# A minibinder against a Moraxella winged helix-turn-helix domain-containing protein

Target sequence (possibly one domain of the protein): MTQNQQILDYLMAGNTITPLEALERFGCFSLAARVYELKNTHGKPIQSKLIELPNGKRCAQYWLDRDYIAITSLKDQMGVNGVKSV

Starting binder sequence: QSRAELIERFKELGRQADPDVSRFAEQASEDDDEENPYYFYDSNGNPIMGLRESGNDFTLKFAADPNGEFEYAAVTLSPEELARVIDRALAR

The predicted pose of the binder on its target:
């Protein structure tokens, strides 16, 4: 399973993800690159914001919108999506 | 686990994550006045992750998105926390 697919599955489950979480969970050294590919090559509408860490620095946090997850999950159950490996 | 061993384990983790990422450059920290930084690069030569020593701890720097839309993110981890991150990443 690719890191793109692992990250996509994690976001589709309703989770958010940060770079440290991606490293720890998937061994992903560049979450930004994986998100870029998911957005631009695979058309996934991943949202993002900067969050403030306890040390005063900021990091990205990414997620998929709840409505997108619900609609896409329903389509997958009904077989109307031509789901492709990412 | 010694600090040097921990750094070597982290470098090995980077190579497993992306075979072309095994390259790293050890450079003096011109901008930070800290211990020598360790950088990881993708197959296109873009920096994707930095590791440096920060006093008794380590700092991981994560690259912003490729288009520079987000700033660098940095987290500070104790040696114990970094070891746990490596262990969990390898166990997946």
């Amino acid at each position: 399973m690719t890191q793109n697919q692992q990250i996509l599955d994690y976001l589709m489950a309703g989770n958010t993800i940060t770079p440290l979480e991606a490293l720890e969970r998937f061994g992903c050294f560049s979450l930004a690159a994986r998100v870029y590919e998911l957005k631009n090559t695979h058309g996934k509408p991943i949202q993002s914001k900067l969050i403030e860490l306890p040390n005063g620095k900021r990091c990205a946090q990414y997620w998929l919108d709840r409505d997108y997850i619900a609609i896409t999950s329903l389509k997958d159950q009904m077989g109307v999506n031509g789901v492709k490996s990412v | 686990q010694s600090r040097a061993e921990l750094i070597e384990r982290f470098k090995e983790l980077g190579r497993q994550a992306d075979p072309d990422v095994s390259r790293f450059a050890e450079q003096a920290s011109e901008d930070d006045d800290e211990e020598n930084p360790y950088y990881f690069y993708d197959s296109n030569g873009n920096p994707i992750m930095g590791l440096r020593e920060s006093g008794n701890d380590f700092t991981l720097k994560f690259a912003a998105d490729p288009n520079g839309e987000f700033e660098y993110a940095a987290v500070t981890l104790s040696p114990e926390e970094l070891a746990r991150v490596i262990d969990r990443a390898l166990a997946r």

The site on this winged helix-turn-helix protein centered on a hydrophobic surface formed by helix residues P19, L20 and L23 and loop residue F29. It was bordered by the target's charged E24 and R25 and by a region of strands and loop carrying L50, L53, N55, K57, R58 and C59. The starting binder met target F29 with helix 1 and strands 2 and 3, covered the target helix with strand 4 and helix 2, and laid strand 5 beside target N55 and K57.

All structures and binding effects described here were inferred by computation, and none was observed in an experiment. Each design was made from the running best and compared with it. Replacements always refer to binder positions.

## The surface around target F29 and the loop beside target L50

The first design carried M49F in strand 3, where the methionine had rested against target L23 and F29. It was computed to be strongly unfavorable. The complex could not be modelled with confidence, so the phenylalanine had no contacts to interpret. A rigid ring may have been unable to fit a space that a flexible methionine could follow.

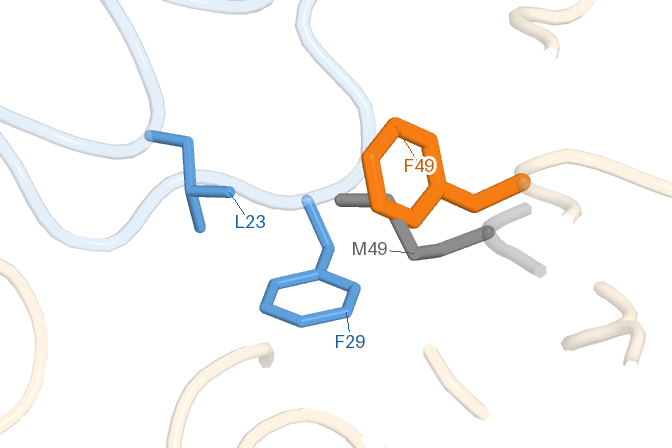
M49F beside target L23 and F29, with the old side chain in gray, the new one in orange and target residues in blue. The close-ups each come from a single predicted structure, whose polar contacts are dashed; a bond that most other predictions lack is treated as absent in the text.

L13H+G14E changed two neighbors in helix 1, where L13 had leaned on target F29 and G14 had only grazed it. The pair was computed to be strongly unfavorable, and no reliable binding arrangement emerged. Placing polar and charged groups against an aromatic ring probably carried a desolvation cost, although either replacement could have been responsible.

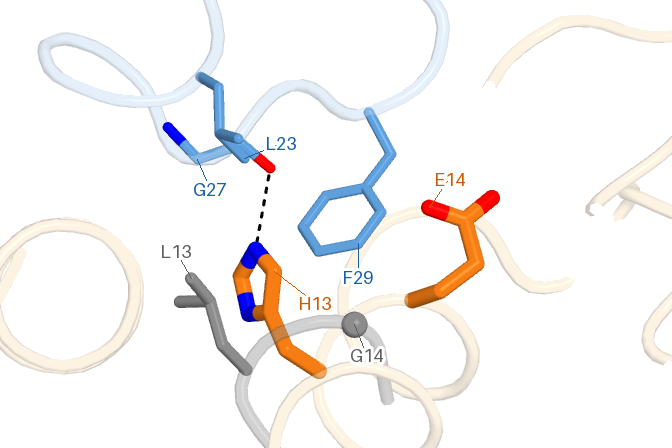
L13H+G14E with target L23, G27 and F29.

F70W enlarged a binder loop residue that had lain against target S48 and L50. The replacement was computed to be unfavorable, leaving the starting design as the running best. The tryptophan found no consistent target partner, and binder I48 lost its contact with target F29. The larger indole may not have fitted where the phenyl ring had sat.

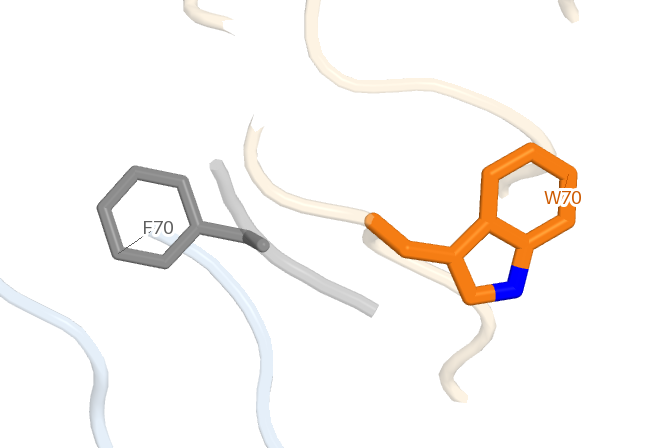
F70W with the old binder laid onto the new pose and no target residue near enough to be drawn.

## Strand 5 and the central hydrophobic surface

In D20N+A74E, loop residue D20 had lacked a regular target partner, while A74 in strand 5 had made a backbone hydrogen bond to target N55 and touched target K57. Computed to be favorable, this design became the running best. E74 kept both interactions and added a salt bridge to K57, and N20 hydrogen-bonded to target Q3. Binder D18 and V21 took over from A17 against target F29, with D18 also bonding to its backbone. The gain could have come from the charge pair, the resettled loop or both.

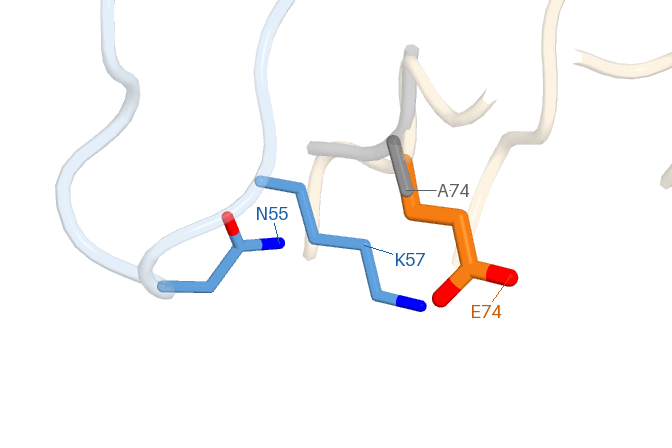
A74E with target N55 and K57.

V85K altered a helix 2 residue that had nestled among target L20, L23 and E24. The result was computed to be strongly unfavorable, with no dependable model of the complex. Although a lysine could in principle pair with E24, its charge probably suited the two neighboring leucines poorly.

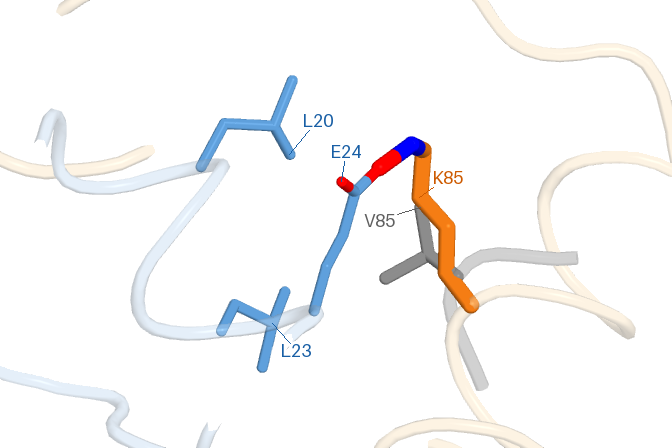
V85K with target L20, L23 and E24.

F40W+L60F enlarged two residues of the binder's sheet. F40 in strand 2 had contacted target F29, and L60 in strand 4 had brushed target L20 and L23. This combination was computed to be strongly unfavorable. W40 still met F29 and F60 reached L23, but binder N20 lost its bond to target Q3 and binder A89 no longer pressed against target E24. The added bulk may have displaced the edges of the interface.

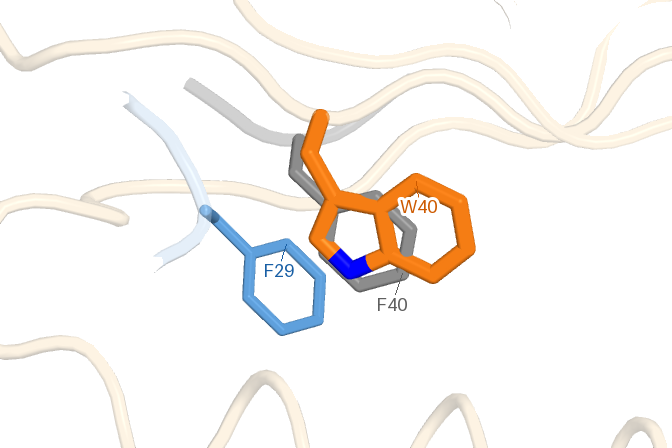
F40W with target F29.

A17R+V75F replaced a helix 1 alanine that now touched target G27 and a strand 5 valine that scarcely reached target L20 and L53. The design was computed to be favorable and was carried forward. F75 settled against target L20, L53 and C59, while R17 kept the G27 contact and made a backbone hydrogen bond to target Q3, which binder N20 released. Better filling of the hydrophobic space beside strand 5 was a plausible reason, though the two replacements were not separated.

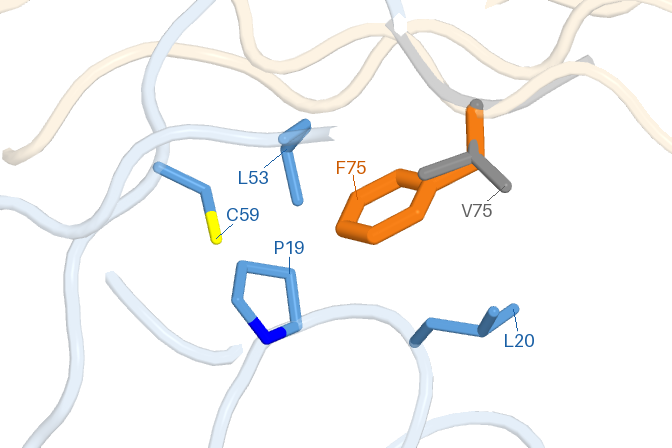
V75F with target P19, L20, L53 and C59.

## Around target L23, E24 and F29

D32E+M49T combined a loop position that had no lasting target contact with the methionine that spanned target L23 and F29. It was computed to be unfavorable. E32 remained unengaged, and T49 reached only F29. Binder F10 also lost target L23, V21 lost target F29, and R17 lost its bond to target Q3. The short, branched threonine may have supported this cluster less well than methionine.

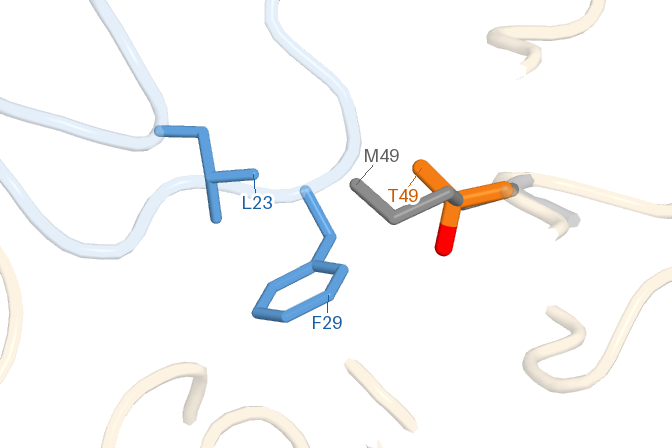
M49T with target L23 and F29.

Before P66M+V85H, the loop proline had sat against target A32 and Y36, and the helix 2 valine against target L23 and E24. The pair was computed to be strongly unfavorable. M66 only skimmed Y36, while H85 touched target L20 and hydrogen-bonded to E24 but no longer met L23. The new bond apparently did not offset the loss of a rigid loop residue, a compact nonpolar one, or both.

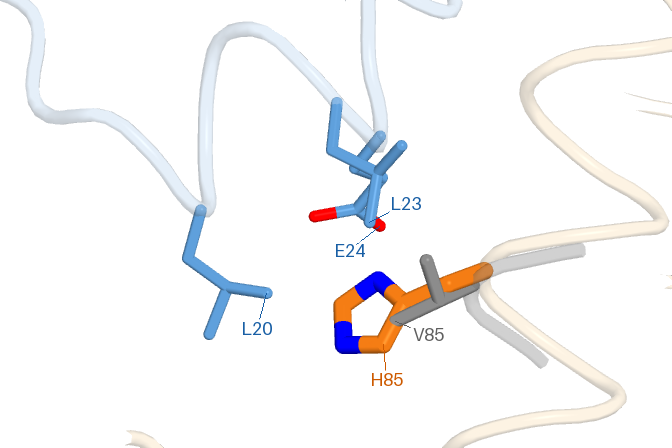
V85H with target L20, L23 and E24.

L13V+F40S shortened two side chains, in helix 1 and strand 2, that had both flanked target F29. This design was computed to be unfavorable. Both new residues still touched F29, joined by binder F24 and F62, but binder F10 lost target L23. The smaller side chains probably enclosed the ring less snugly, even with other residues moving in.

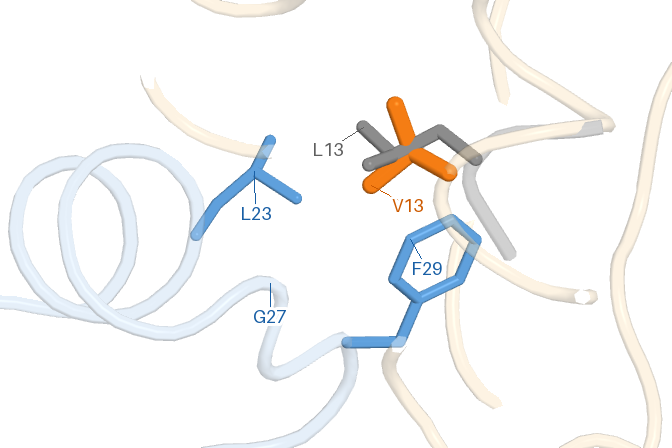
L13V with target L23, G27 and F29.

## The edges at target K57 and Q3

V21I+E74T changed a loop valine that had touched target F29, along with the strand 5 glutamate that had bonded to target N55 and paired with target K57. The effect was computed to be about neutral, and the running best stayed. I21 kept the F29 contact, whereas T74 retained only a glancing contact with K57. Either the glutamate's interactions mattered little, or the larger isoleucine made up for them.

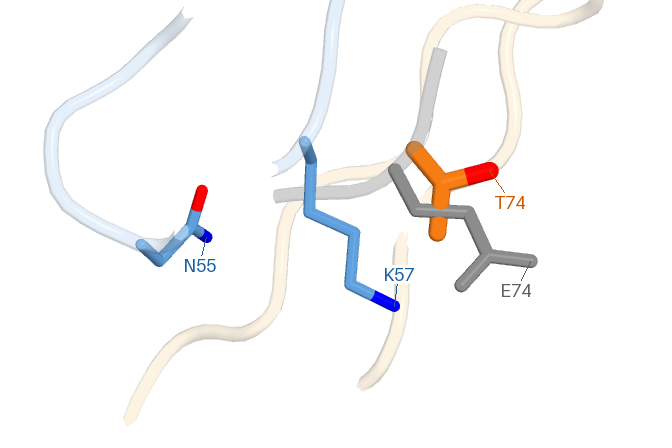
E74T with target N55 and K57.

R17M+E74A replaced the same glutamate and the helix 1 arginine that had engaged target Q3 and G27. Together they were computed to be unfavorable. A74 kept only the backbone bond to target N55, and M17 touched target G27 and F29 without bonding to Q3. Binder F10 lost both target L23 and F29. Since the previous design had tolerated losing the salt bridge, a disturbance of helix 1 may have contributed here.

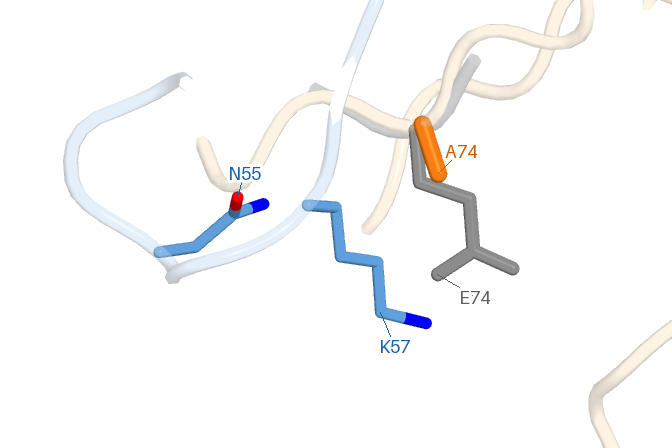
E74A with target N55 and K57.

## Helix 1 and the loop beside target A32

G14V+D65F placed hydrophobic residues at two lightly engaged positions: G14 in helix 1 had just reached target F29, and loop residue D65 had grazed target A32 and Y62. The outcome was computed to be strongly unfavorable. V14 and F65 made fuller contact with F29 and A32, respectively. However, binder F40 lost target F29, F10 lost target L23, and R17 lost its bond to target Q3. The new side chains seemed to crowd out established interactions.

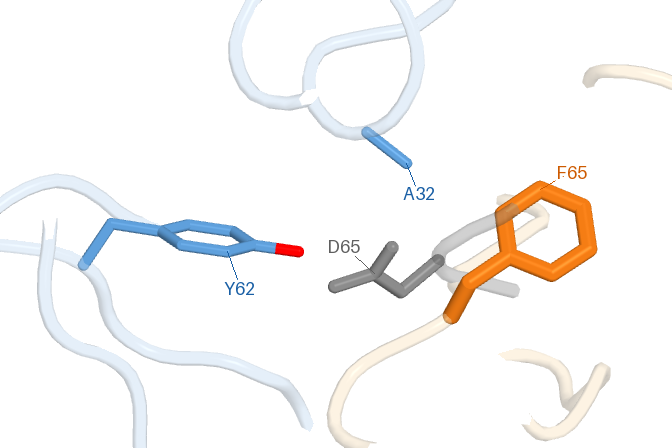
D65F with target A32 and Y62.

F10M changed a single helix 1 residue that had bridged target L23 and F29. It was computed to be favorable and became the running best. M10 kept both partners, while binder V85 gained target L20 and binder M49 lost target L23. These contacts did not clearly explain the gain, but a flexible chain may have let the surfaces settle together more comfortably.

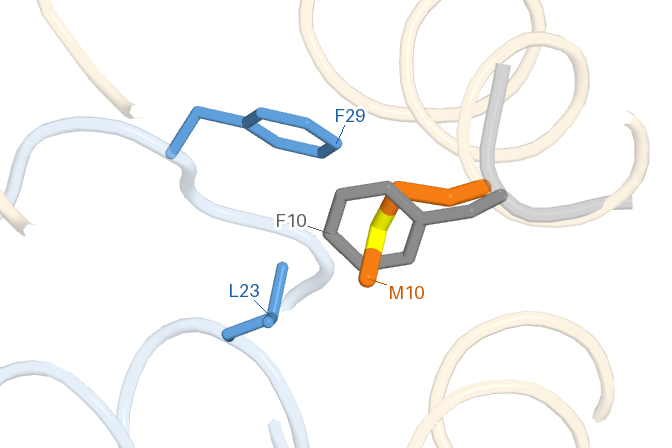
F10M with target L23 and F29.

## The pocket at target L53 and the end of helix 2

G14A+F75V added a methyl group at the glycine bordering target F29 and restored the valine in strand 5, where F75 had contacted target P19, L20, L53 and C59. The design was computed to be unfavorable. A14 touched F29 more fully, but V75 made only faint contact with L20 and L53. Emptying that pocket was a likely cause, though crowding at position 14 could not be excluded.

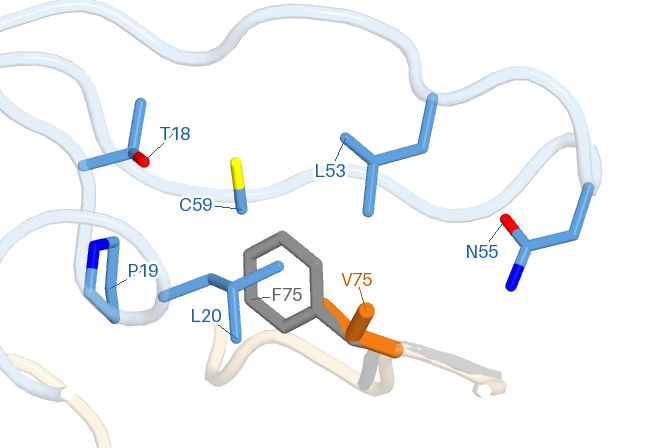
F75V with target T18, P19, L20, L53, N55 and C59.

F75W+A89H enlarged the same pocket residue and a helix 2 alanine that had touched target E24 and shared a backbone hydrogen bond with it. This pair was computed to be unfavorable. W75 kept the phenylalanine's partners, while H89 bonded to the backbone of target E24 and G27 and lay along target R25, F26 and G27. Binder L77 and V85 both lost target L20, suggesting that one or both larger residues had loosened the hydrophobic center.

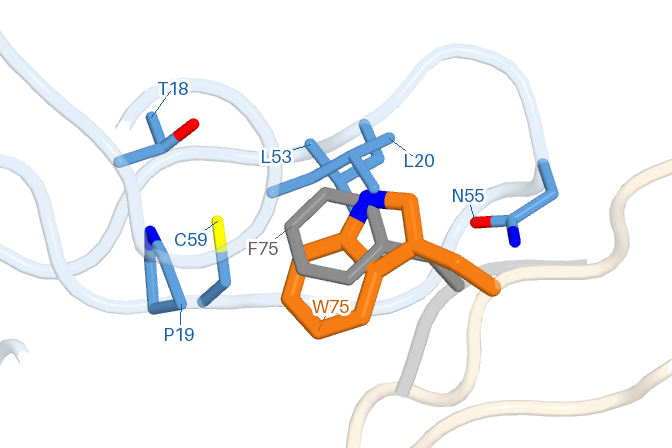
F75W with target T18, P19, L20, L53, N55 and C59.

S54E+R92Q changed a strand 3 serine with no persistent target contact and the terminal arginine, which had lain against the like-charged target R25. The design was computed to be roughly neutral and was not kept. E54 found no partner, and Q92 still touched R25. Any repulsion at this chain end was probably too weak for its removal to matter.

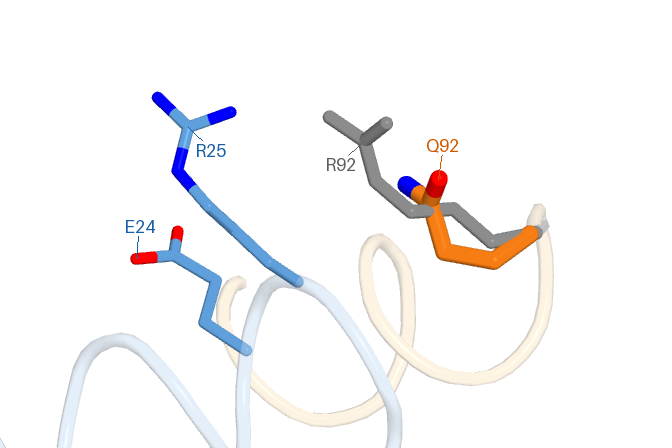
R92Q with target E24 and R25.

## The whole interface

The best design overall carried F10M+A17R+D20N+A74E+V75F. It was computed to be far more favorable than the start, and its interface was predicted with confidence.

Final binder sequence: QSRAELIERMKELGRQRDPNVSRFAEQASEDDDEENPYYFYDSNGNPIMGLRESGNDFTLKFAADPNGEFEYAEFTLSPEELARVIDRALAR

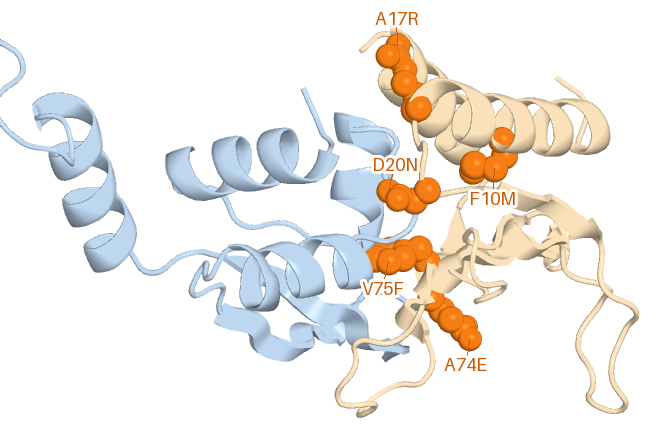
The final complex, with the target in pale blue, the binder in pale orange and side chains that differ from the start as orange spheres.

The predictions favored a close-fitting, largely nonpolar enclosure for target F29, built from binder M10, L13, V21, F40 and M49, with D18 bonding to the target backbone. Single replacements favored methionine over phenylalanine at both 10 and 49. Over target P19, L20 and L23, the favored design placed hydrophobic F62, A73, L77 and a compact V85, with F75 extending toward target L53 and C59. Designs with phenylalanine at 75 fared better than those with valine or tryptophan, although each comparison involved a second replacement.

At the rim, the favored design kept backbone hydrogen bonds from binder R17, E74 and A89 to target Q3, N55 and E24, respectively, and a salt bridge from binder R88 to target E24. Binder P66 and F70 covered target Y36 and L50. Charge at binder positions 74 and 92 appeared less important.

The predictions argued against polar residues at binder positions 13 and 85, a much smaller or larger residue at 40, tryptophan at 70, and added bulk at G14, though much of this evidence came from paired replacements. Overall, they favored filling open hydrophobic space while preserving the fit around target L20, L23 and F29.